Improving a nanobody against a mercury resistance regulator

The target is the mercuric resistance operon regulatory protein, which controls mercury resistance genes in bacteria. The site considered here combines helical surface, bearing both hydrophobic and charged side chains, with neighboring loops.

Target sequence: MRTSELAGQAGVNTETLRYYERRGLLTQPPRTPGGYRDYPPSTVELLRFIKRAQELGFTLDEIEELLHLDNGGPDACDAARALAEHRRADLEARIRDLQRMHDSLADLVATCDLPRADRNCALLEAIDHRPEATR

Starting nanobody sequence: QVQLAESGGGLVQPGGSLRLSCSASGGIFWLYTMGWYRQAPGKQRELVASIGGGSDGETNYADSVKGRFTISRDNVEKRVYLEMNNLKPEDTAVYYCNAELANRDYWGQGTQVTVSS

The predicted pose of the binder on its target:
Amino acid sequence: MRTSELAGQAGVNTETLRYYERRGLLTQPPRTPGGYRDYPPSTVELLRFIKRAQELGFTLDEIEELLHLDNGGPDACDAARALAEHRRADLEARIRDLQRMHDSLADLVATCDLPRADRNCALLEAIDHRPEATR
Amino acid sequence: QVQLAESGGGLVQPGGSLRLSCSASGGIFWLYTMGWYRQAPGKQRELVASIGGGSDGETNYADSVKGRFTISRDNVEKRVYLEMNNLKPEDTAVYYCNAELANRDYWGQGTQVTVSS
């Protein structure tokens, strides 16, 4: 499988694929007689895993650790658990932040439903004069 | 980190059959390229068969075993198998399970296969 075909099937661009290779997240592929990379088809599954893990907020170093983690033995459980607990806590914090953002927008939308909303759009006015509390 | 354990080796007569099994723990099994290698006394370890990750993993066989050996995997049970049919004395070796991902290799302890009258 050539680089562009692999990238397309995995939903990554070719620069990202090359970066993963340089980071050691991919096994060096064999070459064709013409010198082109010939990735095994199974590489698609690995790339999809890496992409999904990055979307969850894992760094590439954490992803490498996950790929080789010994989660079948009791002695390896502490490192795996610590990594997973750290990511879970980060996700909980992000969920709370997203909920606060959602609630703030709901409040602004509600102000547009007041009897005077059509005179001055409270949503647009609040965006224009938004407090700097989020810095 | 990945741990592999082979089973199913033994003594068999020429023309006989054996099924090797390898259990894996650790890592994300379905992403690994799994393989069987063998090493006879005084010889280099050689690839016998490999199977890629995912549901449609690619298979490769050494020329000396094509048509006689079949590699397969069970991603749910985290096992890889080698069905060996029409065994010959030259198949006598220690057979090793291998798992490879991102330029890292993991090996089992090996299981002896002896083909003799």

Residues are numbered sequentially along each chain, not by an antibody scheme. All structures are computed, and every effect on binding reflects a model's assessment of the interface rather than a measurement. Each variant is made from the baseline, the best design so far, and compared with it.

The first variant combines G27T and Y32M in CDR1 with R104L in CDR3, and is disfavored by the calculation. The model cannot place either it or the starting nanobody reliably on the target, so contacts offer no explanation. The starting design remains the baseline.

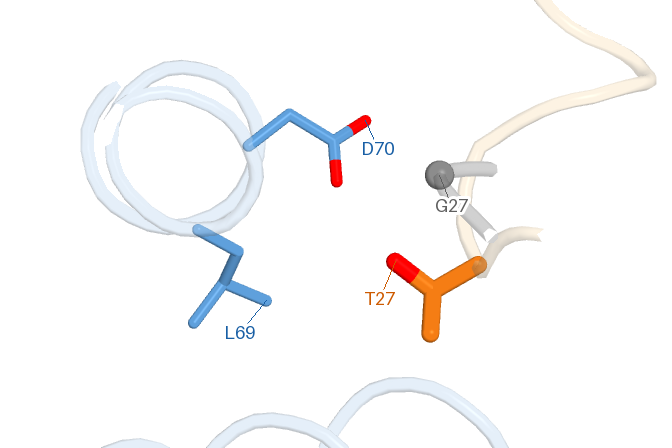
G27T near target L69 and D70, with the old binder laid onto the new pose, the old side chain in gray, the new one in orange and target residues in blue. Dashes in these pictures mark polar contacts in a single prediction; only those that persist from model to model count as bonds in the text.

With T33I in CDR1, predicted affinity decreases. This swaps a hydroxyl for hydrophobic bulk, but there is still no dependable pose to interpret, and T33 stays.

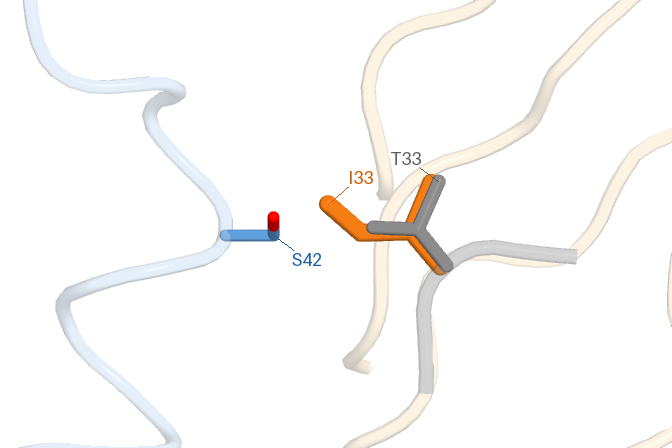
T33I beside target S42.

The CDR3 change A102T is predicted to boost binding. A defined pose now emerges, in which T102 rests against target L25, makes a backbone hydrogen bond to target T27 and hydrogen bonds with target H68. Threonine adds both a methyl and a hydroxyl, which plausibly suits a spot that is part greasy and part polar. This variant becomes the baseline.

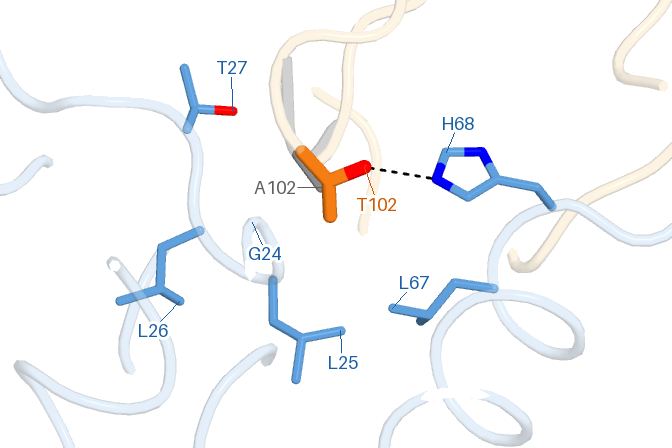
A102T among target L25, T27, L67 and H68.

At the same position, T102I is strongly disfavored by the calculation. The pose that held T102 against target L25, T27 and H68 becomes unreliable. Isoleucine is branched like threonine, but is larger and, like alanine, has no hydroxyl, suggesting that a compact hydrogen-bonding side chain matters here. T102 is kept.

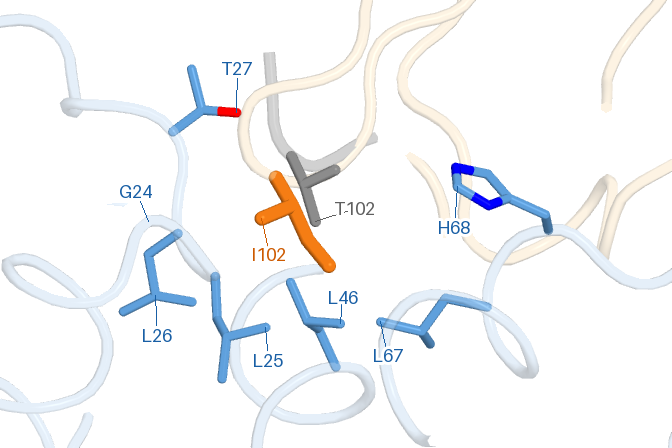
T102I with target L25, T27, L46 and H68.

E58W in CDR2 makes the nanobody less likely to bind, by the model. E58 lies against target P40 and P41 and hydrogen bonds to both the backbone and side chain of target S42, whereas the variant has no settled placement. Tryptophan cannot accept hydrogen bonds as a carboxylate does, which may explain the loss. The change is dropped.

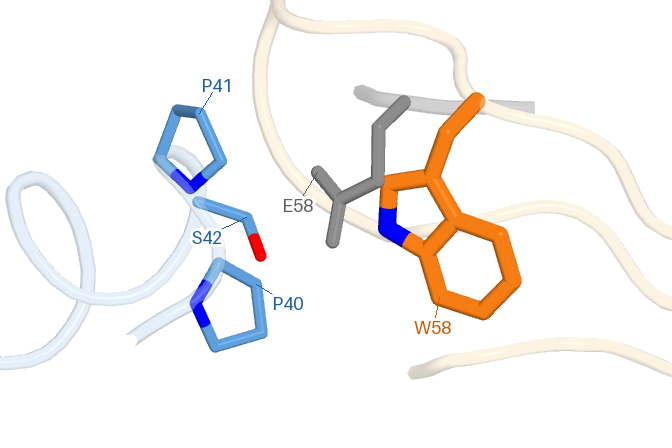
E58W near target P40, P41 and S42.

N103S in CDR3 is predicted to diminish binding. N103 sits against target T27, makes a backbone hydrogen bond to it, and also bonds to the backbone of target Q28. With serine the pose is uncertain, perhaps because the shorter side chain fits this loop less well. The baseline stands.

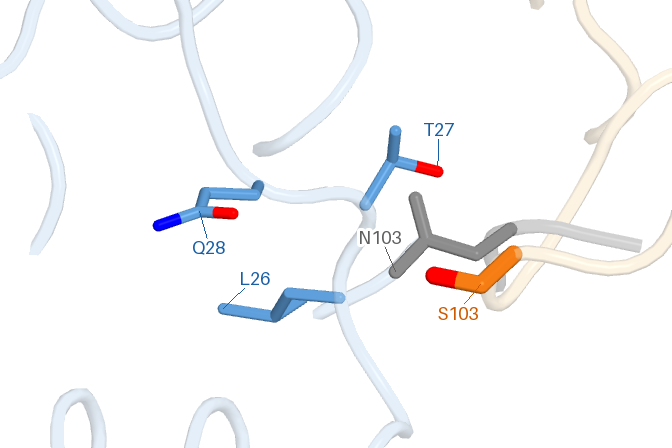
N103S alongside target L26, T27 and Q28.

With Y32F in CDR1, predicted affinity increases. Y32 packs against target H68 and hydrogen bonds to it and to the backbone of target L67, while F32 retains only the packing. The contacts alone do not explain the gain, although a partly buried hydroxyl can cost more in lost hydration than its bonds repay. Y32F joins A102T in the baseline.

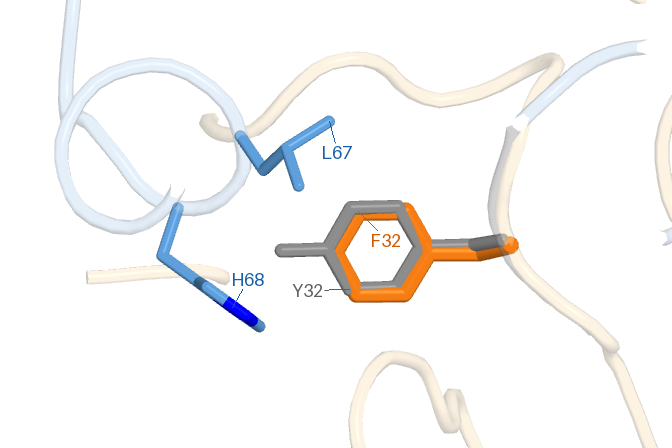
Y32F next to target L67 and H68.

The CDR1 change I28V leaves predicted affinity about the same. I28 touches target F49, L66 and L67. The smaller valine gives up target L66 but keeps the others, along with a main-chain hydrogen bond to target L67, so the extra carbon seems dispensable. Without a gain, I28 stays.

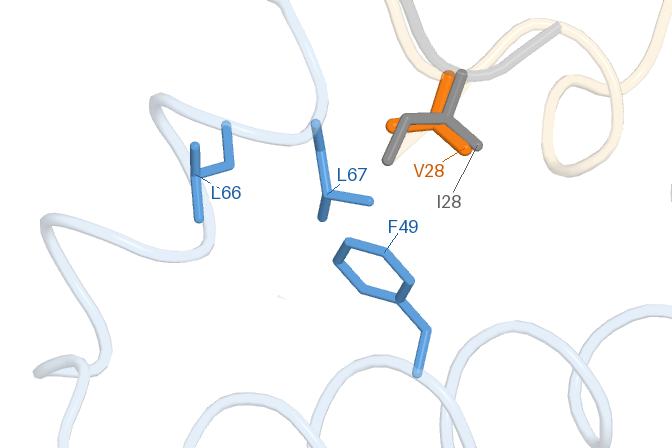
I28V with target F49, L66 and L67.

Together, L101H, T102N and R104K in CDR3 make binding much less likely, by the model. In the baseline, L101 meets target L46 and L67, T102 links target L25, T27 and H68, and R104 leans on target H68. The variant cannot be placed reliably, and the blame cannot be divided among its changes. None is carried forward.

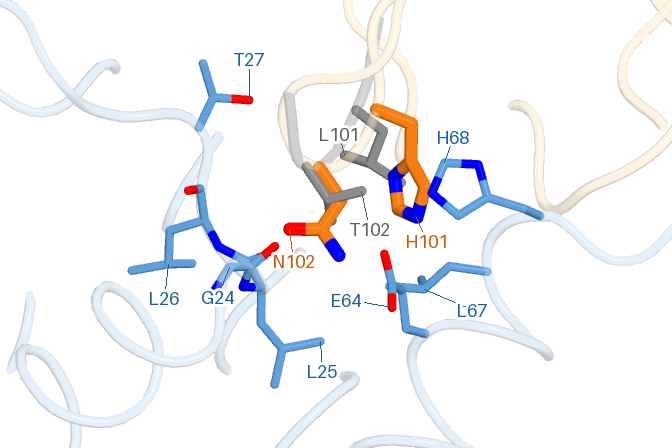
T102N and L101H, with the variant laid onto the earlier pose, near target L25, T27, L67 and H68.

With R104N alone, predicted affinity decreases sharply. R104 lies along target H68, and with asparagine the model loses confidence in the pose. Arginine's long chain and flat, charged tip may supply a surface or a charge that a short neutral amide cannot. R104 remains.

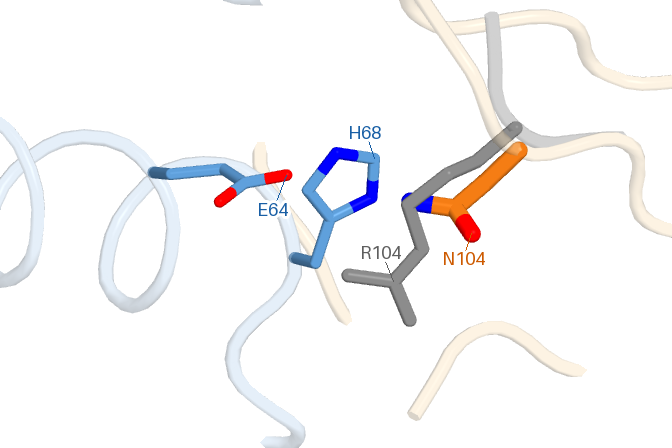
R104N, with the variant laid onto the earlier pose, near target E64 and H68.

N103L is heavily disfavored by the calculation. The arrangement in which N103 engages target T27 and Q28 gives way to an uncertain one. Leucine is close to asparagine in size but has no polar group, so this result and N103S together suggest a need for hydrogen bonding at a particular reach. The baseline keeps N103.

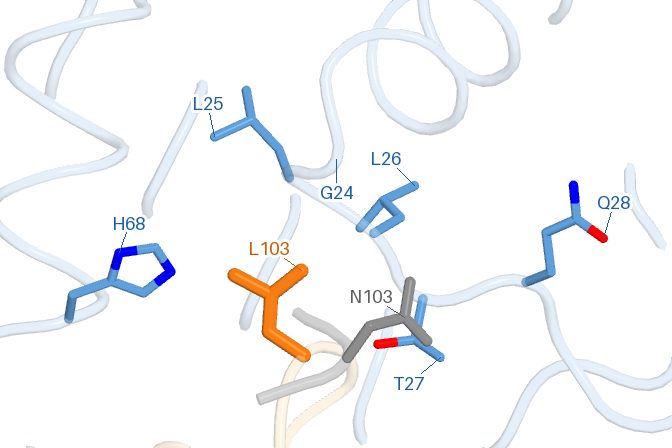
N103L near target L26, T27, Q28 and H68.

G26L in CDR1 is favored by the calculation. The glycine only grazes target L69, D70 and N71, and the leucine likewise just brushes target L69 and N71. The differences lie elsewhere: binder V2 now packs against target D70, and binder S25 hydrogen bonds to target D70 and, main chain to main chain, to target N71. Meanwhile, hydrogen bonds from binder I28 to target L67 and from binder N103 to target Q28 disappear. Replacing a flexible glycine may help indirectly by repositioning the start of CDR1. G26L enters the baseline.

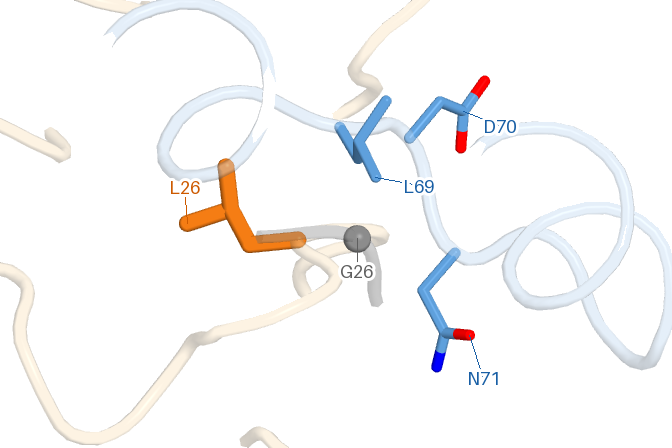
G26L beside target L69, D70 and N71.

L31Y, also in CDR1, is predicted to diminish binding. Both side chains contact target E45, L46 and F49, and binder F32 even gains contact with target L67. The contacts therefore do not account for the result, though the larger ring may fit less comfortably. L31 is retained.

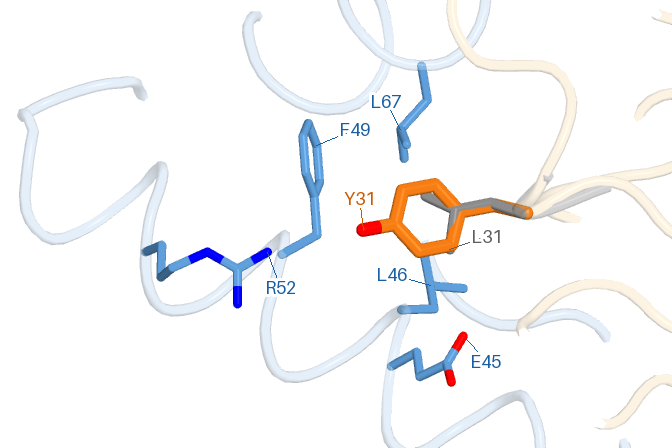
L31Y among target E45, L46, F49 and L67.

When F32D in CDR1 is combined with N103Q and R104H in CDR3, predicted affinity decreases greatly. In the baseline, F32 and R104 both touch target H68, while N103 engages target T27 and the backbone of target L26. The variant has no trustworthy pose. Disturbing the packing around the histidine is a possible cause, but no change is isolated, and all are discarded.

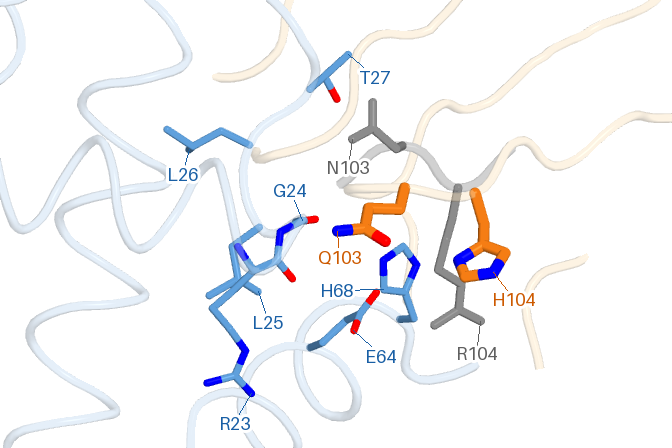
N103Q and R104H, with the variant laid onto the earlier pose, near target L26, T27, E64 and H68.

On its own, L101H leaves the nanobody far less likely to bind, by the model. L101 nestles against target L46 and L67, and with histidine the placement becomes doubtful. A polar ring is probably a poor partner for these leucines, and it could be enough to explain the earlier combination containing L101H. The baseline is unchanged.

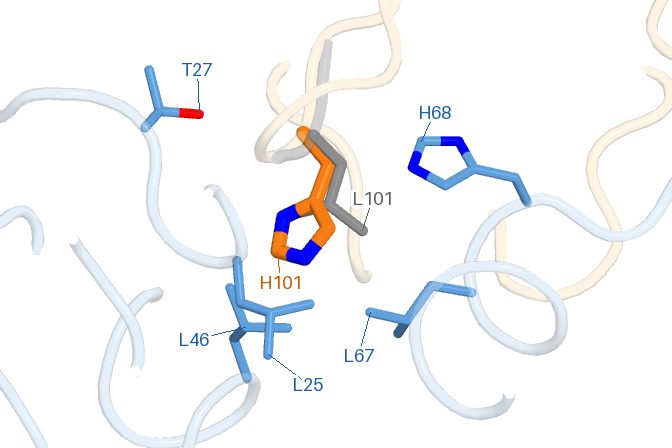
L101H, with the variant laid onto the earlier pose, near target L46, L67 and H68.

A variant with W30R in CDR1, D56K in CDR2 and L101V in CDR3 is predicted to boost binding. W30 has no consistent contact, whereas R30 forms a salt bridge with target E45, despite sitting near the like charge of target R52. D56 also lacks a steady partner, and K56 only skims target P41 and S42. V101 stays hydrophobic, keeping target L46 but losing target L67. Elsewhere, binder E58 recovers hydrogen bonds to target S42 that had lapsed, and binder T102 loses its backbone bond to target T27. The salt bridge is an appealing explanation, but no single change can be credited. All three pass into the baseline.

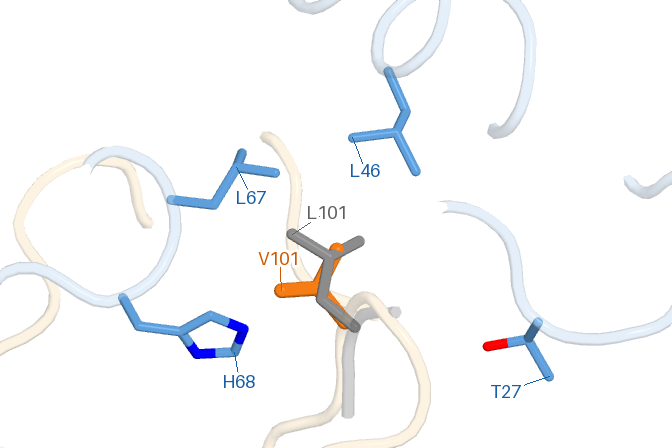
L101V with target T27, L46, L67 and H68.

With G53M in CDR2, predicted affinity increases. The glycine hardly reaches target S42, while methionine makes a backbone hydrogen bond to it and lies across target S42, E45 and L46. Binder L31 shifts from target L46 to target L67, and binder S55 loses its hydrogen bonds to target E45. Filling unused space with a flexible, nonpolar side chain appears to outweigh those losses, and the change is kept.

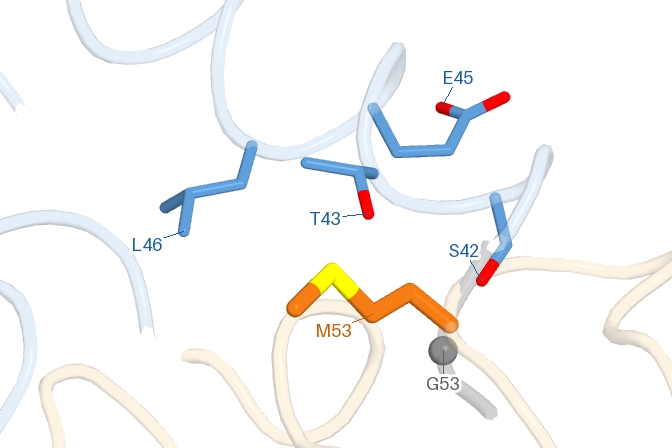
G53M against target S42, T43, E45 and L46.

This variant is the best design overall, carrying G26L, W30R, Y32F, G53M, D56K, L101V and A102T. By the model, it is far more likely to bind than the starting nanobody, and its interface is predicted with confidence.

Final sequence: QVQLAESGGGLVQPGGSLRLSCSASLGIFRLFTMGWYRQAPGKQRELVASIGMGSKGETNYADSVKGRFTISRDNVEKRVYLEMNNLKPEDTAVYYCNAEVTNRDYWGQGTQVTVSS

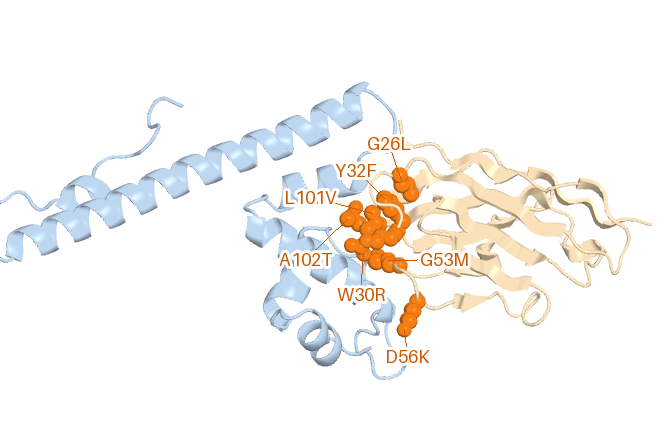
The final complex, with the target in pale blue, the binder in pale orange and side chains that differ from the start as orange spheres.

The predictions favor a binder whose CDR3 closely matches the surface around target L25, T27, L46 and H68. That means an aliphatic residue at binder position 101, threonine at 102, asparagine at 103 and arginine at 104, with F32 and Y106 adding aromatic packing against target H68.

In CDR1, they favor isoleucine or valine at 28 and leucine at 31 for the hydrophobic patch around target F49 and L67, plus leucine over glycine at 26. Arginine at 30 complements target E45, though its benefit is untested alone. In CDR2, they favor methionine at 53 to cover the target helix from S42 to L46, and glutamate at 58 to hydrogen bond with target S42.

The changes to avoid, by the model, are above all histidine at 101, purely hydrophobic replacements at 102 or 103, and asparagine at 104. Serine at 103, tyrosine at 31 and tryptophan at 58 also carry a predicted cost.